Antibody recognition of a methyltransferase domain-containing protein

The target, a methyltransferase domain-containing protein: MNDSSQYFEALYHHNNDPWGYDLHWYEARKRQICLALLTQQHYSSVLEIGCSNGHLSVHLAKRADQLLCLDFSEHAVHWASKRLQNLKHVSVQHQKIPEYFPEQKFDLIVISEVAYYLSRTELHELIYQLKNSLTPQGEILCCHWRHAIQDFELDASQVHHHLKQSLLFTHYLSLNDPDFIIDIWTVNPSSLAKQQGLI

The starting antibody Fv: VH: QVQLVQSGAEVKKPGASVKVSCKAFGYTLFRSNIHWVRQAPGQGLEWVGWIPFRFGITRYAQKFQGRVTMTRDTSISTAYMELSRLRSDDTAVYYCARTLEPDPTKLESWGQGTMVTVSS VL: DIQMTQSPSSVSASVGDRVTIACQASQYIDKFLNWYQQRPGKAPQLLIYAASTLQSGVPSRFSGSGSGTDFTLTINSLQPEDFATYYCQQGLELPLTFGGGTKLEIK

Co-folded model of the target and the binder:
Amino acid sequence: MNDSSQYFEALYHHNNDPWGYDLHWYEARKRQICLALLTQQHYSSVLEIGCSNGHLSVHLAKRADQLLCLDFSEHAVHWASKRLQNLKHVSVQHQKIPEYFPEQKFDLIVISEVAYYLSRTELHELIYQLKNSLTPQGEILCCHWRHAIQDFELDASQVHHHLKQSLLFTHYLSLNDPDFIIDIWTVNPSSLAKQQGLI
Amino acid sequence: QVQLVQSGAEVKKPGASVKVSCKAFGYTLFRSNIHWVRQAPGQGLEWVGWIPFRFGITRYAQKFQGRVTMTRDTSISTAYMELSRLRSDDTAVYYCARTLEPDPTKLESWGQGTMVTVSS
Amino acid sequence: DIQMTQSPSSVSASVGDRVTIACQASQYIDKFLNWYQQRPGKAPQLLIYAASTLQSGVPSRFSGSGSGTDFTLTINSLQPEDFATYYCQQGLELPLTFGGGTKLEIK
Repeated sequence: MNDSSQYFEALYHHNNDPWGYDLHWYEARKRQICLALLTQQHYSSVLEIGCSNGHLSVHLAKRADQLLCLDFSEHAVHWASKRLQNLKHVSVQHQKIPEYFPEQKFDLIVISEVAYYLSRTELHELIYQLKNSLTPQGEILCCHWRHAIQDFELDASQVHHHLKQSLLFTHYLSLNDPDFIIDIWTVNPSSLAKQQGLI
Repeated sequence: QVQLVQSGAEVKKPGASVKVSCKAFGYTLFRSNIHWVRQAPGQGLEWVGWIPFRFGITRYAQKFQGRVTMTRDTSISTAYMELSRLRSDDTAVYYCARTLEPDPTKLESWGQGTMVTVSS
Repeated sequence: DIQMTQSPSSVSASVGDRVTIACQASQYIDKFLNWYQQRPGKAPQLLIYAASTLQSGVPSRFSGSGSGTDFTLTINSLQPEDFATYYCQQGLELPLTFGGGTKLEIK
């Protein structure tokens, strides 16, 4: 068991990533699953709520004409801005959702590891804003850690339950990994195969 | 208002271990992270490490790596720091300090400190 | 690791004086700098975060300024309760690092 090189890599990632997201195959795998589940190859406008240090943002940017990344952590915004600084179609902002919500409409909204930080009142307001923020080709992907976080008012099961009950868009798919939940809603009720004329 | 209450002073011999507790009281425990900072007599502040209450990923200062373990018990809102193979230059007051999201490094609430004395 | 250099190490001043404490980071830390006050025998207390934002309950005679690598804490019109040790701390990345402290003594 030789942890010396792993320790050095962990320390380096901790300096840029206080949550350690870069260190784990778990996080890399989760990002790839989210990207694969997105129903369209390309989106005109994308909103990412909870961009963290920009790990998913880099990949979303490749599939977006415009990408807006938001996080309530100034540290996350600092590191995400640095990671994304050469991508002119990407904007990173320090904003606290739902106190702030963009007035524009989006083709894709991604919410990852954010909503259980909210009070029930704040979650209700977020849902209201989501209902009014999608284009006719709109899509929402929501991804949250499943295991109990006993210090929070909400857990992932409650968040996804509220979203399912309150978002009146088509519930396109649900993926239940032992460690995280992903749900996708779409404005267009047709499956991708149908949209592409395969059925 | 969150209060952090630490375990009492400890006197240890070189080579022993010490485990200091830090219990959070109050109505704002959510999204809290606990840092540990020590202060040798007459000296400045030195970061030892941290433990977030979410996801459980710990980080330690390099000089303590291999000798310190930080744990938590969320059912009683308590964090622990255990330091092993104690030596005389580990004599210090050990503080726990809390941050709230979204700023994981702003130490806004501090425990009263736990004096750890290492002497033969 | 980001090293924090604080000056002066001590200063003698009278009630009513204006005192300025400097803090320099070994590399760019944007505005991620915090200031703490520690009275003798007590735990540190947060005064200022994000270089210039006063923590709730901190008197307006305290102010902070700076960005990048050079930062300043200013105390206008010193009060008896202000005689303490002051620490800066970079909050950009781990490990958290502190300045060496500035002891503010009466007269």

The site on the target includes a loop bearing Trp19, Tyr21 and His24, a helix presenting Glu74, His75, His78 and Trp79, and an aromatic patch of Tyr116, Tyr117, Trp145 and Phe152. At the start, the heavy chain covers the loop and the patch, while the light chain and part of CDR-H3 meet the helix.

Nothing here rests on measurement: every structure and every outcome is a prediction. Numbering is sequential along each chain and follows no antibody scheme. Antibody residues are marked heavy-chain or light-chain, and unmarked residues belong to the target. Each trial is compared with the parent sequence, the best design up to that point.

Trial 1. Think of heavy-chain I57A as a neutral swap for predicted binding. The isoleucine, in CDR-H2, rests against His24. With alanine the pose shifts, and the residue lies against Gly20 and forms a backbone-to-backbone hydrogen bond with Trp19. Other contacts appear at Trp19, His24 and Trp79, while hydrogen bonds to Tyr117 and packing against Phe152 are lost. Gains and losses seem to cancel, and the swap is not kept.

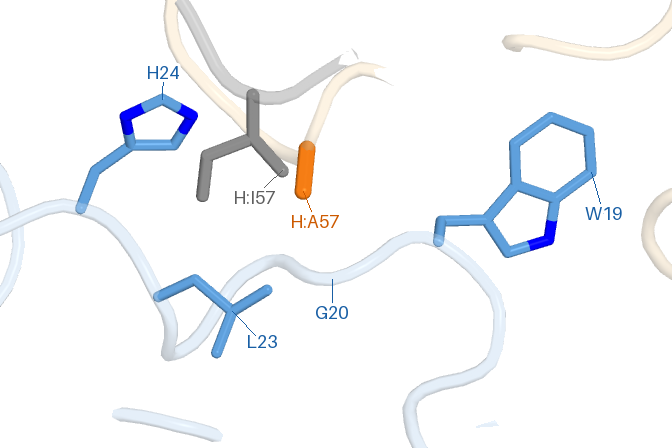
Heavy-chain I57A near target Trp19, Gly20 and His24, with the old binder laid onto the new pose, the old side chain gray, the new one orange and target residues blue. These views use one predicted model apiece and draw its polar contacts as dashes; the description keeps to bonds found in a majority of the models.

Trial 2. Light-chain F32H is likely a major setback. The phenylalanine, in CDR-L1, lies across Glu74, His75 and His78 on the target helix. Histidine keeps a flat ring but is more polar, which may suit this surface poorly. The variant cannot be placed reliably, so no new contacts can confirm that idea. The parent sequence stands.

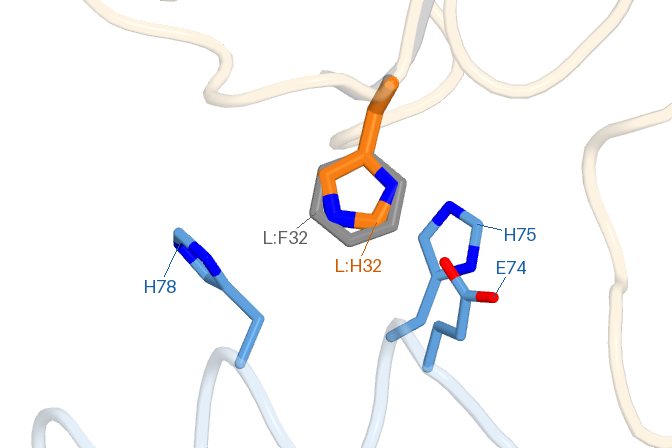
Light-chain F32H, laid onto the earlier pose, beside target Glu74, His75 and His78.

Trial 3. The light-chain F32Y variant is predicted to associate with the target far less readily than the parent sequence. Tyrosine adds only a hydroxyl to the ring facing the helix, yet the binding geometry becomes uncertain. Taken with histidine, this suggests that a polar group is hard to accommodate here. The swap is dropped.

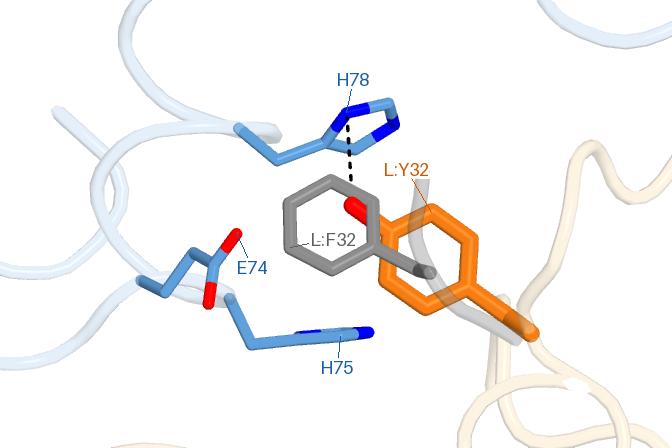
Light-chain F32Y with target Glu74, His75 and His78.

Trial 4. Heavy-chain R54Y + light-chain F32R on this target: a probable impairment, and a large one. The first swap removes a CDR-H2 arginine that hydrogen-bonds to Tyr21, Tyr116 and Tyr117. The second puts a charge where phenylalanine meets the helix. No dependable pose emerges and the two effects cannot be separated, so the pair is set aside.

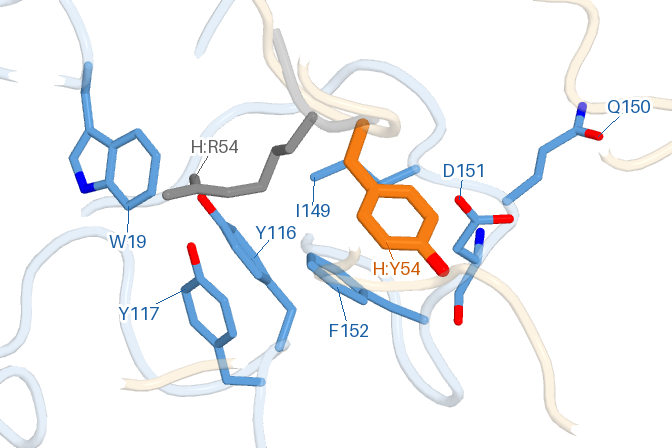
Heavy-chain R54Y, laid onto the earlier pose, among target Trp19, Tyr116, Tyr117 and Phe152.

Trial 5. In the heavy-chain W50I variant, predicted recognition of the target is about unchanged. The CDR-H2 tryptophan leans on Trp19, whereas the smaller isoleucine finds no lasting partner. The backbone of light-chain Leu92 gains a hydrogen bond to His75 as heavy-chain Thr105 loses one, and heavy-chain Arg31 releases the Tyr117 backbone. The large ring appears dispensable in this setting, but removing it brings no advantage, and tryptophan stays.

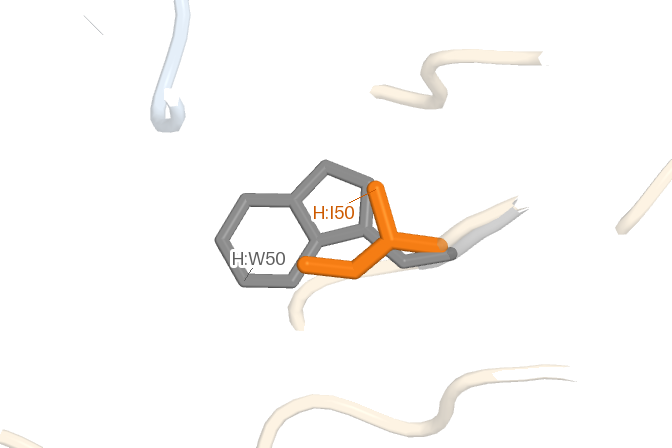
Heavy-chain W50I, with the old binder laid onto the new pose and no target residue near enough to draw.

Trial 6. Think of heavy-chain R31K + P104L as making little difference to predicted binding. In CDR-H1, arginine contacts Tyr117 and Phe152, while lysine hydrogen-bonds to Tyr116 instead. In CDR-H3, leucine keeps the proline's contact with Trp19 but not with His75. The pose moves, and heavy-chain Arg54 trades its hydrogen bonds to Tyr116 and Tyr117 for a salt bridge with Glu27. This looks like an even exchange, and the parent sequence is retained.

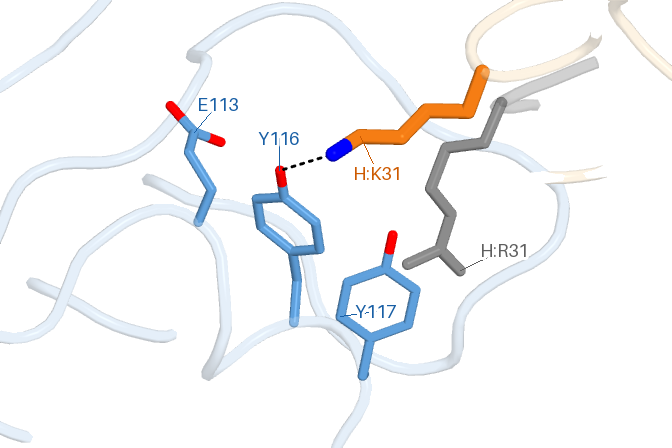
Heavy-chain R31K near target Glu113, Tyr116 and Tyr117, with the old binder laid onto the new pose.

Trial 7. Heavy-chain E101D + light-chain K31Y is likely a severe setback. Aspartate shortens a CDR-H3 side chain that reaches Tyr117, and tyrosine removes the CDR-L1 charge that pairs with Glu74. Either change could matter, but the modelled complex is too uncertain to say which. Neither is carried forward.

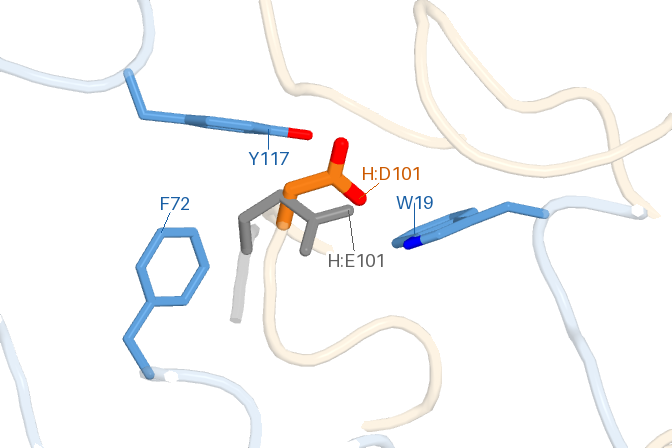
Heavy-chain E101D, laid onto the earlier pose, with target Trp19, Phe72 and Tyr117.

Trial 8. The heavy-chain I57A + light-chain K31I variant is expected to associate less readily than the parent sequence. It has no trustworthy pose. Because the alanine alone is neutral in trial 1, suspicion falls on the loss of light-chain Lys31, whose salt bridge with Glu74 an isoleucine cannot replace. Trial 7 fits the same reading, and the parent sequence stays.

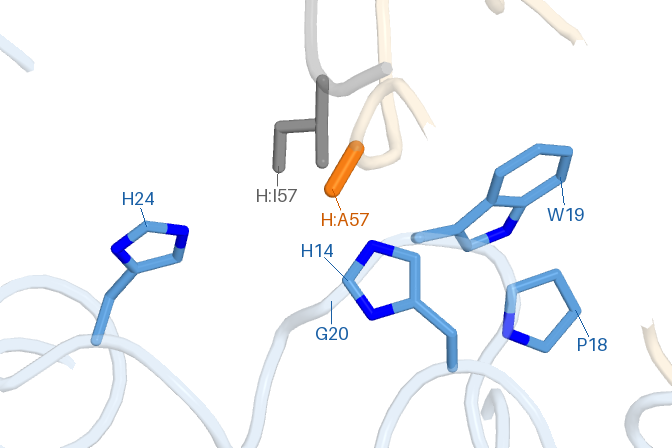
Heavy-chain I57A, laid onto the earlier pose, near target Pro18, Trp19, Gly20 and His24.

Trial 9. Light-chain F32L on this target: a probable improvement. Leucine touches Glu74, His75 and His78 just as phenylalanine does, but the antibody settles differently. Heavy-chain Arg54 pairs with Glu27, heavy-chain Phe55 meets His24, and heavy-chain Glu101 hydrogen-bonds to Tyr21, while CDR-H1 gives up contacts with Tyr117 and Phe152. Given the histidine, tyrosine and arginine variants, the helix seems to prefer a compact, nonpolar partner. This variant becomes the parent sequence.

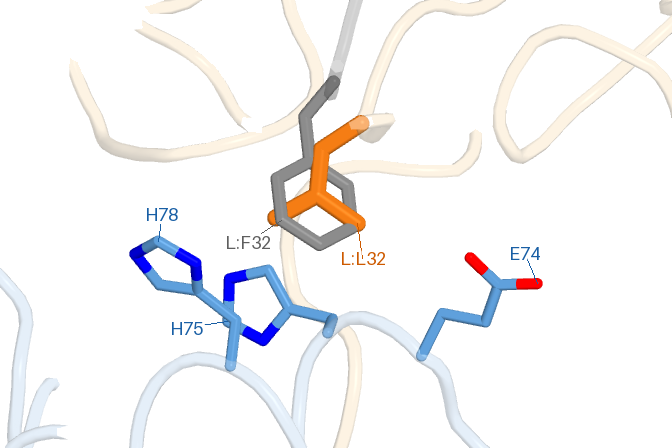
Light-chain F32L with target Glu74, His75 and His78.

Trial 10. In the heavy-chain R54Y + D103E variant, recognition of the target is predicted to be better. Tyrosine forfeits the arginine's salt bridge with Glu27, but rests on Trp145 and bonds to His24 through its backbone. In CDR-H3, the aspartate touches His75, whereas the longer glutamate hydrogen-bonds to Ser73. Heavy-chain Ile57 and Arg59 also gain hydrogen bonds to the backbone of Trp19 and Pro18, respectively. Neither swap can be credited alone, and both are kept.

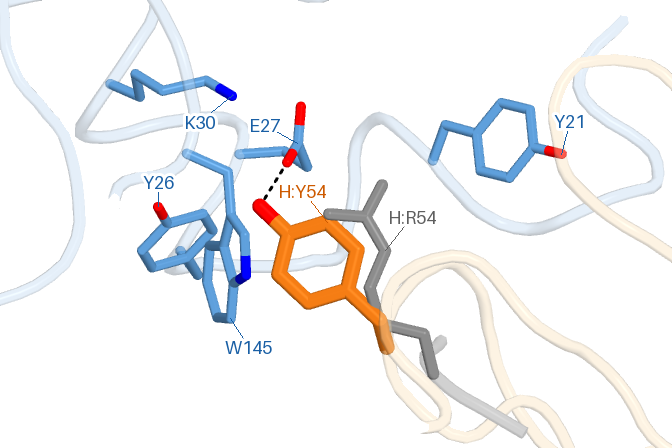
Heavy-chain R54Y among target Tyr21, Tyr26, Glu27 and Trp145.

Trial 11. Think of heavy-chain N33A as an upgrade to predicted binding. The CDR-H1 asparagine has no consistent target contact, but alanine sits against Trp19. A small nonpolar group plausibly accommodates the indole better than an amide does. Heavy-chain Pro52 now touches Trp19 too, and heavy-chain Trp50 reaches Pro18. The backbone bond with Trp19 passes from heavy-chain Ile57 to heavy-chain Gly56, and some contacts with His24 and Glu27 lapse. Alanine joins the parent sequence.

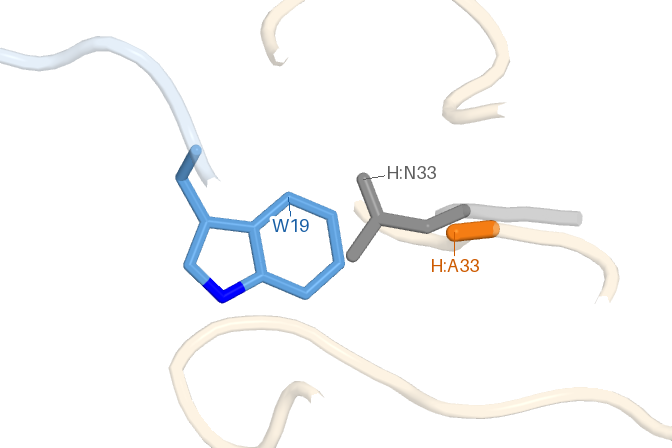
Heavy-chain N33A beside target Trp19.

Trial 12. Heavy-chain F30S + W50M is likely a large step backward. In CDR-H1, serine exchanges the phenylalanine's packing against Trp145 for a hydrogen bond to the Ala148 backbone. Methionine keeps the tryptophan's contact with Pro18 but loses Trp19, which also parts from heavy-chain Pro52. Poorer packing around two target tryptophans may be the cause. The tolerance for heavy-chain W50I in trial 5 concerns another residue and background, so it cannot assign the blame. Both swaps are dropped.

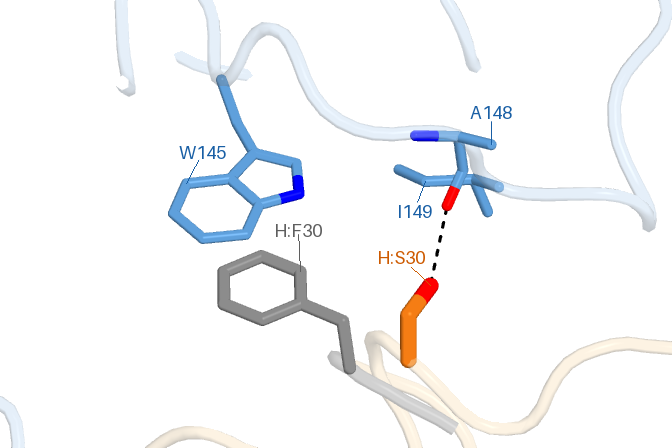
Heavy-chain F30S near target Trp145, Ala148 and Ile149.

Trial 13. The heavy-chain P52A + F55K + E103D variant is predicted to associate more readily than the parent sequence. In CDR-H2, alanine preserves the proline's contact with Trp19. Where phenylalanine touches His24 and Tyr26, lysine runs along His24, forms a salt bridge with Glu27 and hydrogen-bonds to the Trp19 backbone, roles that suit a long chain with a charged tip. The restored aspartate leaves Ser73 for His75. Elsewhere, heavy-chain Arg31 no longer sits near the like-charged Lys30, and heavy-chain Gly56 loses its bonds to the loop. The lysine is an attractive explanation but is not tested alone. All three swaps are kept.

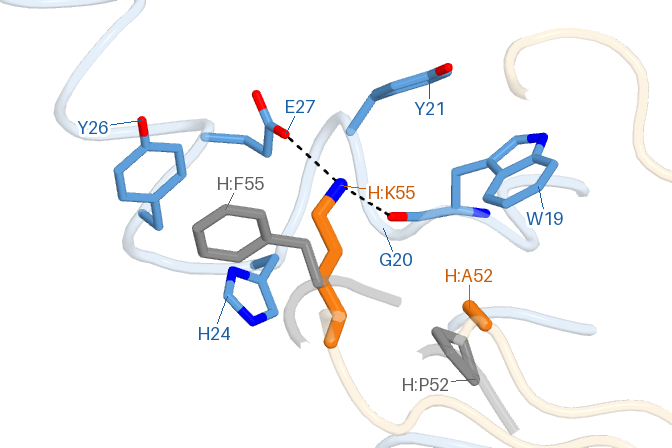
Heavy-chain F55K + P52A with target Trp19, His24, Tyr26 and Glu27.

Trial 14. Heavy-chain Y54R + K55Y + T99A on this target: a probable wash. Heavy-chain Tyr54 by now has no stable contact, and arginine in its place meets Tyr21 and takes over the salt bridge with Glu27. The tyrosine replacing lysine still touches His24 and hydrogen-bonds to Glu27. In CDR-H3, alanine only grazes Trp19, which threonine contacts more fully. Preserving the charge pair may explain the even result, and the parent sequence is unchanged.

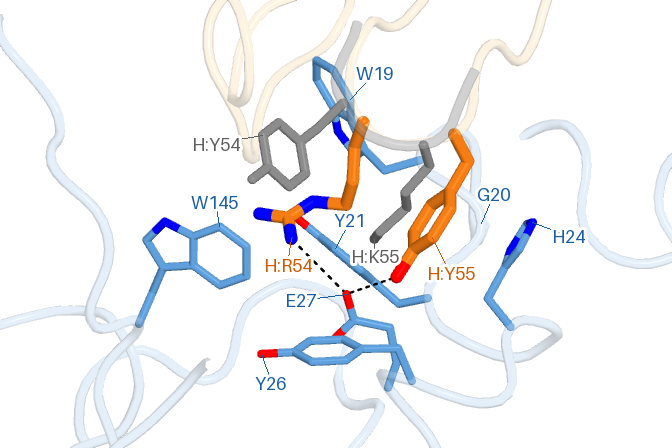
Heavy-chain K55Y + Y54R with target Tyr21, His24, Glu27 and Trp145.

The best design of the series is that of trial 13, predicted to be far better than the start. It carries heavy-chain N33A + P52A + R54Y + F55K and light-chain F32L, and its interface is modelled with confidence.

Its sequence: VH: QVQLVQSGAEVKKPGASVKVSCKAFGYTLFRSAIHWVRQAPGQGLEWVGWIAFYKGITRYAQKFQGRVTMTRDTSISTAYMELSRLRSDDTAVYYCARTLEPDPTKLESWGQGTMVTVSS VL: DIQMTQSPSSVSASVGDRVTIACQASQYIDKLLNWYQQRPGKAPQLLIYAASTLQSGVPSRFSGSGSGTDFTLTINSLQPEDFATYYCQQGLELPLTFGGGTKLEIK

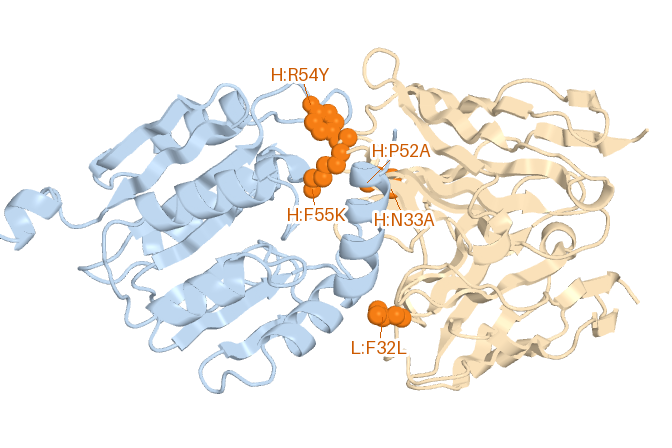
The whole final complex, with the target pale blue, the antibody pale orange and side chains that differ from the start as orange spheres.

The predictions favor a binder that surrounds Trp19 with largely nonpolar surface. Small heavy-chain Ala33 and Ala52 share this task with heavy-chain Trp50, Ile57, Thr99 and Pro104, while heavy-chain Glu101 hydrogen-bonds to nearby Tyr21. They also favor a positive charge within reach of Glu27, with designs that supply it from heavy-chain Lys55 or Arg54 faring alike. The aromatic heavy-chain Phe30 covers Tyr116, Trp145 and Ile149.

On the target helix, the predictions favor compact, nonpolar light-chain Leu32 and positive light-chain Lys31 opposite Glu74, with light-chain Leu92 against His78 and Trp79. They disfavor polar or charged side chains at light-chain position 32, combinations that remove the charge at light-chain position 31, and the joint loss of the rings at heavy-chain positions 30 and 50.